Designing a nanobody against a PqqD family chaperone

The target is a PqqD family peptide modification chaperone from an Actinomycetes bacterium, possibly one domain of a larger protein.

Target sequence: MNTWKADDIPAASRQAAVAGEYGRYALLNLGDLAAPPLILRDTAGQLWELIDGRRTVSELVGVVADLFGVEAEDVEGRVVEFLGELEALGLVSAA

The binder is a nanobody of 113 residues, numbered sequentially along its chain rather than by an antibody scheme.

Starting design: QVQLVESGGGLVQPGRSLRLSCAASGYTFSLSDVAWYRQAPGKQRELVASINFLDITDYADSVKGRFTISRDNGKNTVYLQMNSLKPEDTAVYYCNVRSPDYWGQGTQVTVSS

The predicted pose of the binder on its target:
């Protein structure tokens, strides 16, 4: 089951190698060497920085909404979708 | 080998509409922050509309309520729907990816009676 729930805590997968800083990251799944690195920049890079293994999905959505001055409902779907995409690539898992 | 190609510009009468398209090749828009800028003769290039990775949009005050930016990730394309066009909207319109800083070659929009 790869549906993210509000109380789940997303974190970098143990097999994820991460390079970069300040909103520019290259992520590589060490368990799938055929896959190219995922490059996260700008807003996507900022969101990656908030996936720190200490925030629930609900808290992550709230921080993102506050950062951009919008309601949580405006961004929740895309945040959850992004977490699902990263999980499918083996880059994120529930803590 | 990133290419951004704008299209959809033209000469239109005031009050009419145009839809601009920006198609990307060699680059994926779904993870990017994308913007439309415009530059009128003798003026500095100005931000018109932006859409970020989370689909949060922002607009210059001069175009709010008239222009709408949107993204179709399946077509790797960003759009600018421009309604109620005014002579003041006359400019070359550019598509931009913020980081890295890629620009299209622009498409001319001329609003004139």
């Amino acid at each position: 089951m790869n549906t993210w729930k509000a109380d789940d805590i997303p974190a970098a997968s143990r097999q994820a190698a991460v390079a970069g800083e300040y909103g520019r990251y290259a992520l590589l799944n060490l368990g799938d060497l055929a896959a190219p690195p995922l490059i996260l920049r700008d807003t996507a890079g900022q969101l990656w920085e908030l996936i720190d293994g200490r925030r629930t999905v609900s808290e992550l959505v709230g921080v993102v909404a506050d950062l951009f001055g919008v309601e949580a409902e405006d961004v929740e779907g895309r945040v959850v979708e992004f977490l699902g995409e990263l999980e499918a690539l083996g880059l994120v898992s529930a803590a | 080998q990133v290419q951004l190609v704008e299209s959809g510009g033209g000469l239109v009468q005031p009050g009419r509409s145009l839809r601009l398209s920006c198609a990307a090749s060699g680059y994926t828009f779904s993870l990017s922050d994308v913007a439309w800028y415009r530059q009128a003769p003798g003026k500095q290039r100005e931000l018109v509309a932006s859409i970020n990775f989370l689909d949060i949009t922002d607009y210059a005050d001069s175009v709010k309520g008239r222009f709408t930016i949107s993204r179709d990730n399946g077509k790797n394309t960003v759009y600018l729907q421009m309604n109620s066009l005014k002579p003041e909207d006359t400019a070359v319109y550019y598509c931009n990816v913020r980081s890295p800083d890629y620009w299209g070659q622009g498409t001319q929009v001329t609003v004139s009676s």

The site is largely helical. The target's helices supply nonpolar residues, including A44, L47, F68, V75 and F82, alongside polar T43 and charged R78 and E85. Strand residues L38, L40 and R41 and loop residues D42 and V70 lie beside them. The starting nanobody meets this surface with L31 and D33 from CDR1, N52, F53, L54 and I56 from CDR2, and S99 and P100 from CDR3.

All structures and outcomes here come from computation, and none has been measured in an experiment. Each round makes one or more substitutions in the template, the best design so far, and is compared with it.

What happens when V34→I in CDR1 is combined with P100→S in CDR3? The modelled interaction gets stronger, and this design becomes the template. Position 34 has no lasting contact with the target in either form, while the smaller, polar S100 only grazes the target's R41, against which the proline rested. Elsewhere, the binder's L54 reaches the target's L47, and its S99 gains a hydrogen bond to the target's D42. The benefit may therefore come from loops settling differently, though neither substitution can be credited alone.

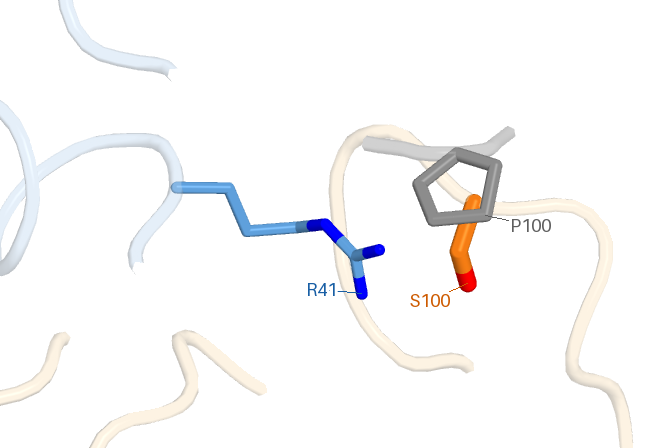
P100→S beside the target's R41, with the old side chain in gray, the new one in orange and target residues in blue. Here and below, any dashes link polar atoms that lie close in one sampled model; some don't hold up in repeat predictions, and the text doesn't count them.

How does the design respond to Y27→F and L31→M, both in CDR1? Again the modelled interaction strengthens, and both are carried forward. The binder's Y27 lay against the target's L38 and L89, whereas F27 has no steady contact. M31 keeps the leucine's contacts with the target's L38 and F82 and extends to E85. A long, flexible methionine may follow this surface well, but its share of the gain is unknown.

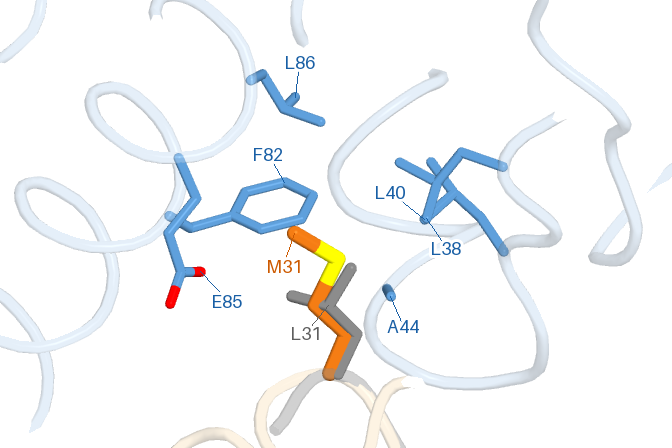
L31→M among the target's L38, L40, A44, F82, E85 and L86.

What about D33→N in CDR1 together with Y102→N in CDR3? The modelled interaction becomes much weaker, so the template stays. The binder's D33 sits near the target's D42, a like charge, but hydrogen-bonds to both the side chain and the backbone of T43. Neutral N33 only brushes these residues, and N102 gives up the tyrosine's faint contact with R41. The binder's N52 and L54 also leave T43, and S99 loses its bond to D42. Those lost bonds probably outweigh any relief from repulsion.

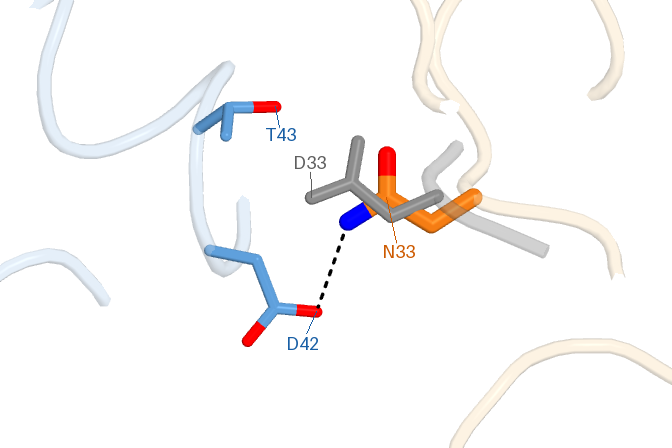
D33→N next to the target's D42 and T43.

Where do S30→D in CDR1 and N52→W in CDR2 lead? They give a far weaker modelled interaction and are dropped. The binder's S30 hydrogen-bonds to the target's E85; D30 instead puts a negative charge beside that glutamate, although it gains a salt bridge with R78. W52 keeps the asparagine's contact with the target's T43 and adds F68, while the binder's L54 comes away from T43. Charge repulsion, the bulk of tryptophan or both could be responsible.

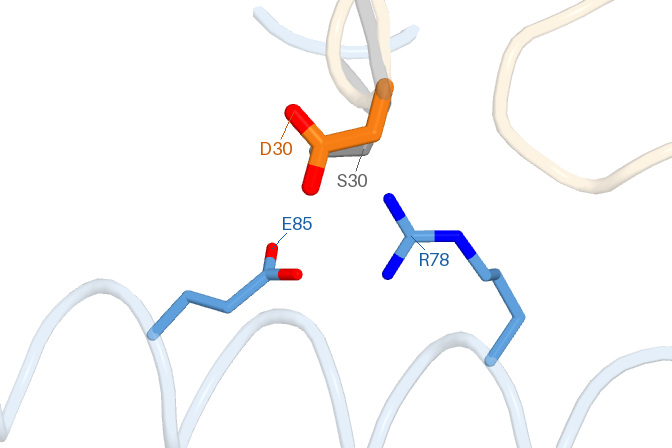
S30→D with the target's R78 and E85.

What follows from I56→L in CDR2 paired with Y102→G in CDR3? The modelled interaction weakens, and the template is unchanged. L56 touches the target's F68 and V70, as isoleucine does, and adds V75. G102 loses only the tyrosine's glancing contact with R41. These contacts do not explain the decline, though glycine might leave CDR3 too flexible.

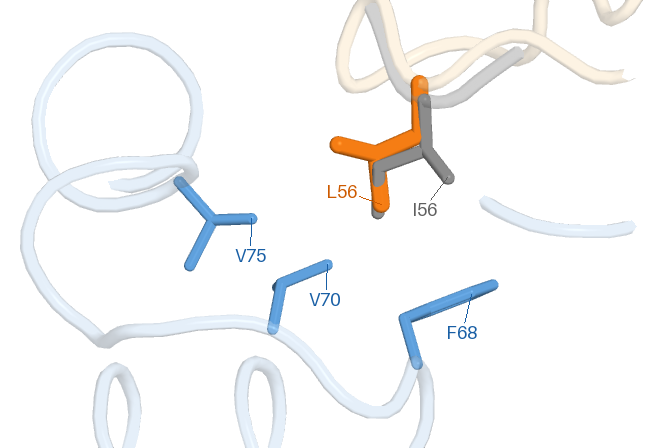
I56→L near the target's F68, V70 and V75.

And if the only substitution is D33→T? The result is a weaker modelled interaction, and aspartate stays. T33 removes the like-charge pairing and even hydrogen-bonds to the target's D42, but the bonds to T43 disappear. The binder's N52 also loses T43, and its I56 loses V70. Because this substitution stands alone, it shows that aspartate is preferred here in the model, probably for its hold on T43.

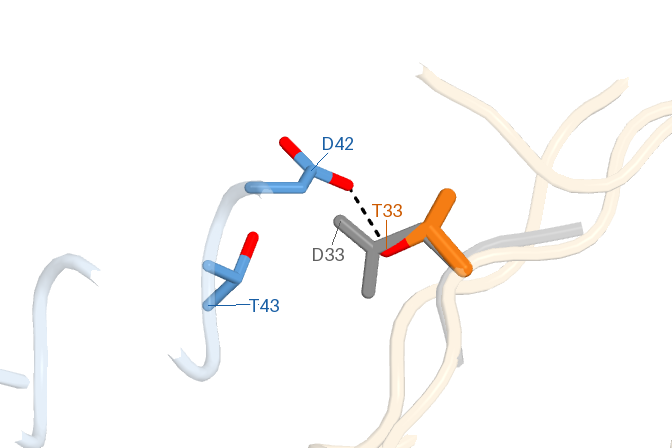
D33→T beside the target's D42 and T43.

How do M31→F and D33→P fare together in CDR1? The modelled interaction is much weaker, and neither is kept. The template has M31 against the target's L38, F82 and E85 and D33 bonded to T43, but the variant cannot be placed reliably, so its contacts are unknown. Phenylalanine is bulkier than methionine, while proline restricts the backbone and has no side-chain group for hydrogen bonding. Either could disturb the loop.

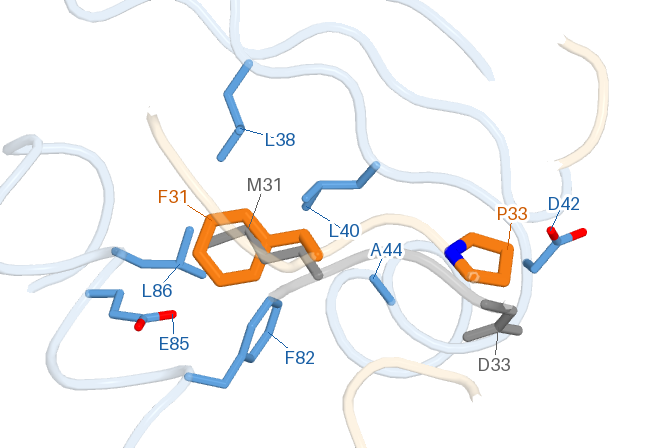
M31→F and D33→P with the target's L38, L40, D42, A44, F82, E85 and L86.

What if D33→P comes with S100→V in CDR3? This pair also weakens the modelled interaction greatly and is discarded, again with no dependable picture of the complex. The binder's S100 makes only a marginal contact with the target's R41, whereas D33 supplies the bonds to T43. Proline, common to this round and the previous one, is the likelier cause, although it is not tested alone.

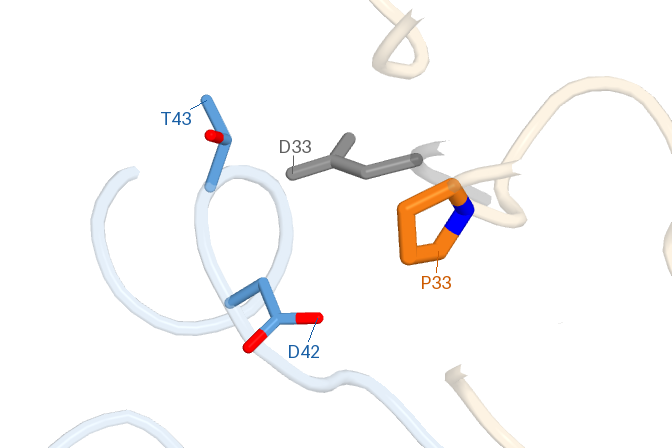
D33→P next to the target's D42 and T43.

What comes of combining D33→N with I56→L? The modelled interaction falls far below that of the template, which stays. This time N33 keeps a hydrogen bond to the target's T43, but the bond to its backbone is gone, and the binder's N52 and L54 again leave T43. L56 retains the target's F68 and trades V70 for V75. The repeated pattern suggests that a carboxylate, which accepts hydrogen bonds through both oxygens, anchors this region better than an amide.

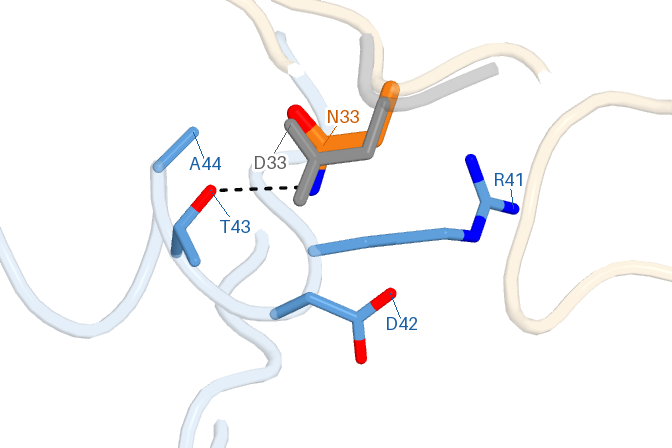
D33→N among the target's R41, D42, T43 and A44.

What does F53→M do by itself in CDR2? It makes the modelled interaction stronger and enters the template. The binder's F53 lies against the target's T43, A44, L47, R78 and F82, with a backbone hydrogen bond to R78. M53 gives up the R78 contacts and keeps the rest. A plausible reading is that this mostly nonpolar patch accommodates a slimmer, nonaromatic side chain more comfortably than a rigid ring.

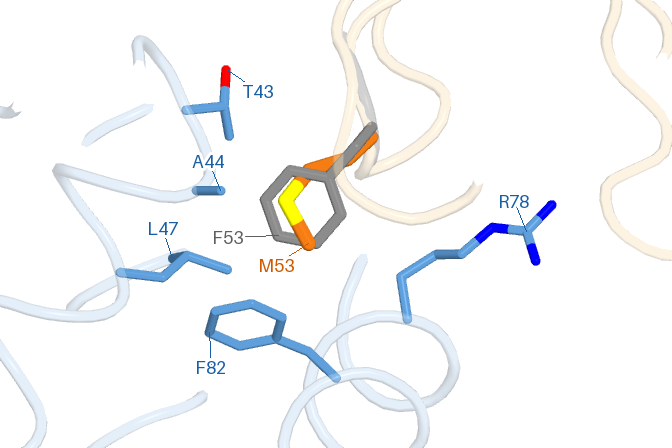
F53→M among the target's T43, A44, L47, R78 and F82.

How do N52→K and D55→T in CDR2 affect the design? The modelled interaction is about the same, so the template is retained. K52 rests against the target's F68, where asparagine met T43. Neutral T55 loses the aspartate's salt bridge with the target's R78 and hardly reaches it. Meanwhile, the binder's S30 and M53 gain backbone hydrogen bonds to R78, and S99 gains one to R41, which may offset the loss.

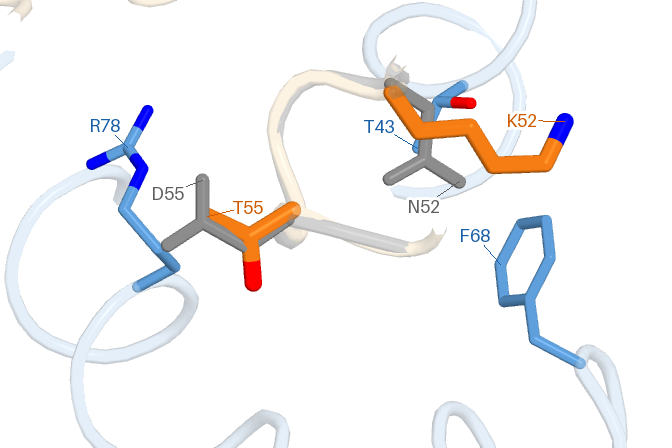
N52→K and D55→T with the target's T43, F68 and R78.

What is the effect of L54→N alone in CDR2? The modelled interaction gets much weaker, and leucine stays. In the template, the binder's L54 nestles among the target's T43, L47, F68 and V75; with asparagine, the prediction settles on no trustworthy arrangement. The side chains are similar in size, so the likely problem is polarity: an amide would shed water here and find few hydrogen-bonding partners in return.

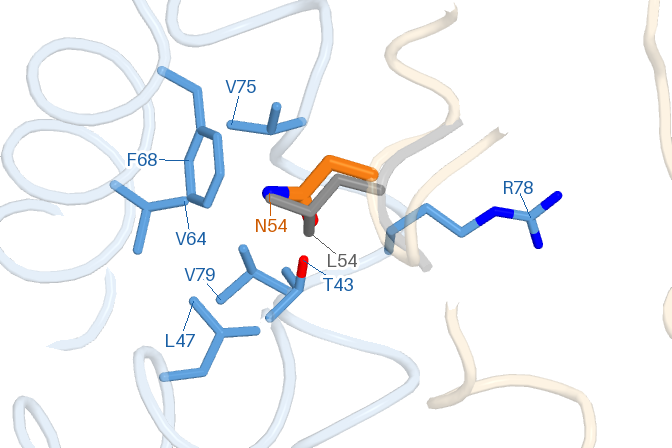
L54→N, laid onto the earlier design's pose, with the target's T43, L47, V64, F68, V75, R78 and V79.

And D33→T combined with L54→E? Here too the modelled interaction is far weaker, the placement is uncertain and the template stands. The pair removes both the aspartate bonded to the target's T43 and the leucine lying against L47, F68 and V75. D33→T alone costs less on an earlier template, so a charge in this nonpolar hollow probably adds to the damage.

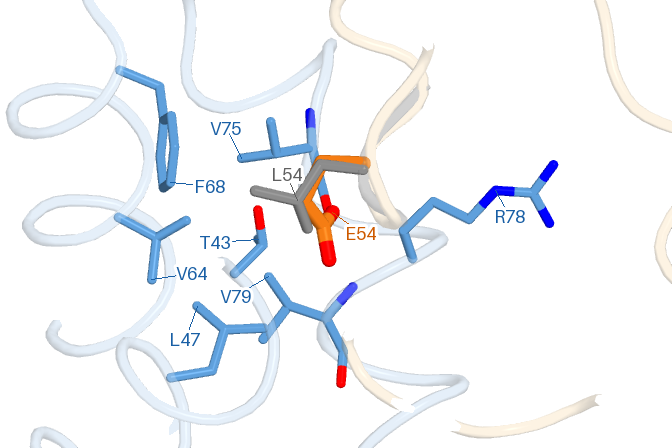
L54→E, laid onto the earlier design's pose, with the target's T43, L47, V64, F68, V75, R78 and V79.

Where does M53→L leave the design? The modelled interaction is essentially unchanged, and methionine remains in the template. L53 meets the same target residues, T43, A44, L47 and F82, while the neighbouring L54 gains a contact with the target's V64. This fits the idea that the patch suits a medium-sized nonpolar chain, with no special need for sulfur.

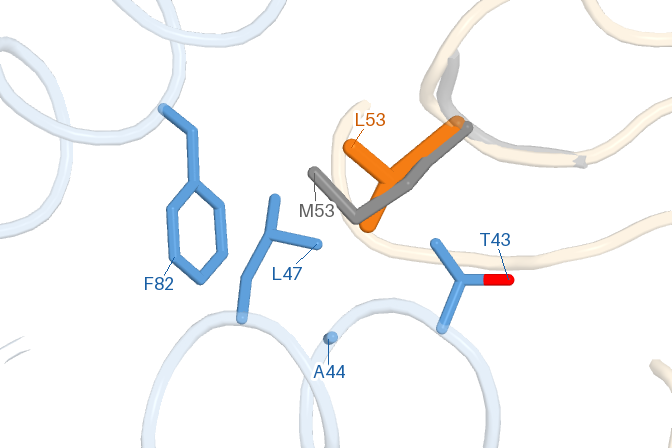
M53→L among the target's T43, A44, L47 and F82.

What happens with N52→Q and L54→M in CDR2? The modelled interaction gets weaker, and both are set aside. Q52 moves from the target's T43 to F68. M54 keeps L47 and V75 but exchanges T43 and F68 for R78 and V79. Methionine preserves the nonpolar character, which may be why the loss is milder than with asparagine or glutamate, yet branched leucine may fill the hollow better. The glutamine could also contribute.

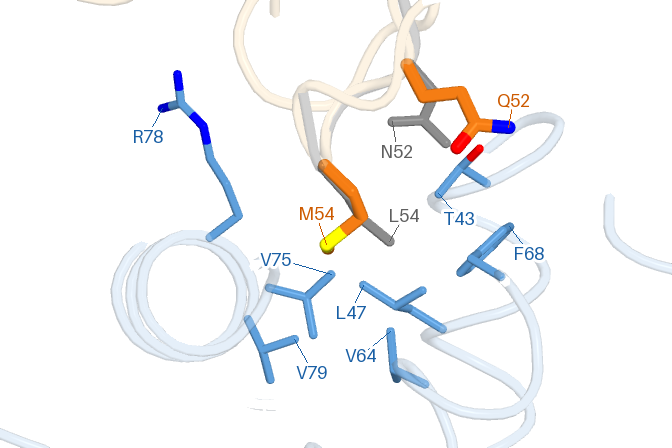
L54→M and N52→Q with the target's T43, L47, V64, F68, V75, R78 and V79.

How about T28→R in CDR1 alongside I56→L? The modelled interaction holds about level, leaving the template as it is. R28 keeps the threonine's contact with the target's L38 and reaches L89, and L56 adds V75 to F68 and V70. The binder's M31, however, loses a contact with the target's L86. Leucine thus seems tolerable at position 56, which hints that its partner substitutions account for much of the earlier losses.

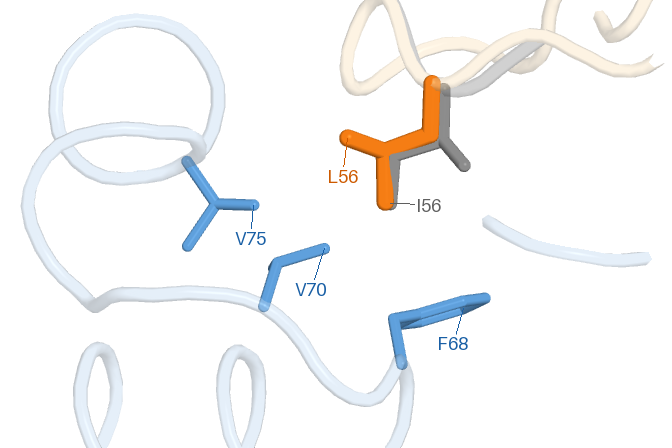
I56→L beside the target's F68, V70 and V75.

What does M31→V change in CDR1? It makes little difference to the modelled interaction and is not adopted. M31 spans the target's L38, F82, E85 and L86, while the shorter V31 keeps F82 and otherwise touches L40. Nonpolar contact with F82, shared by leucine, methionine and valine, may matter more than reach.

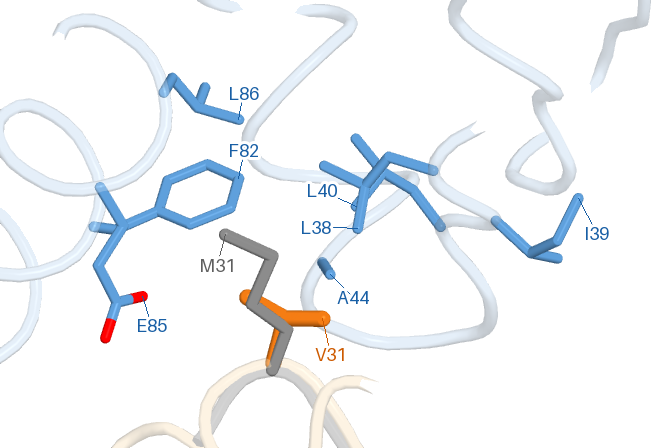
M31→V among the target's L38, I39, L40, A44, F82, E85 and L86.

The best design overall carries Y27→F, L31→M, V34→I, F53→M and P100→S. Its modelled interaction is far stronger than that of the starting design, and its interface is predicted with confidence.

Final design: QVQLVESGGGLVQPGRSLRLSCAASGFTFSMSDIAWYRQAPGKQRELVASINMLDITDYADSVKGRFTISRDNGKNTVYLQMNSLKPEDTAVYYCNVRSSDYWGQGTQVTVSS

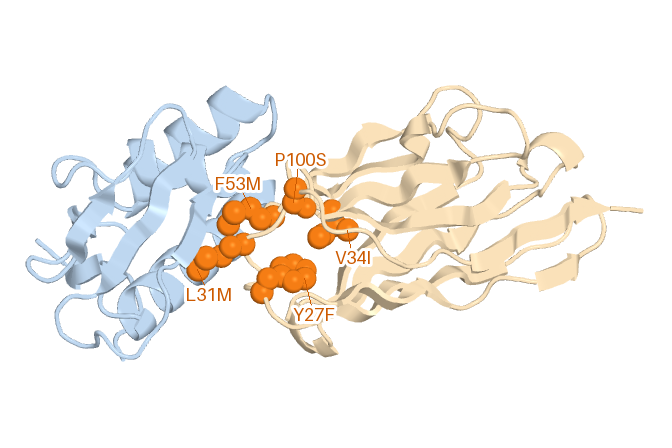
The whole final complex, with the target in pale blue, the binder in pale orange and the side chains that differ from the start as orange spheres.

For this target, the predictions favor nonpolar contacts arranged around a polar anchor. The anchor is the binder's D33, bonded to the side chain and backbone of the target's T43 despite the nearby D42. The nonpolar core is the binder's L54, against the target's L47, F68 and V75, together with methionine or leucine at position 53, against A44, L47 and F82. Methionine or valine at binder position 31 covers F82, and isoleucine, or possibly leucine, at 56 covers F68 and V70.

Around the edge, the favored design pairs the binder's S30 with the target's E85, S99 with D42 and D55 with R78, although that salt bridge appears replaceable. The predictions argue most clearly against replacing D33 or putting a polar or charged side chain at 54, and they prefer methionine to phenylalanine at 53. Aspartate at 30, tryptophan at 52 and glycine at 102 deserve caution, though each is seen only alongside another substitution. An added contact or a removed like charge does not by itself promise stronger predicted binding.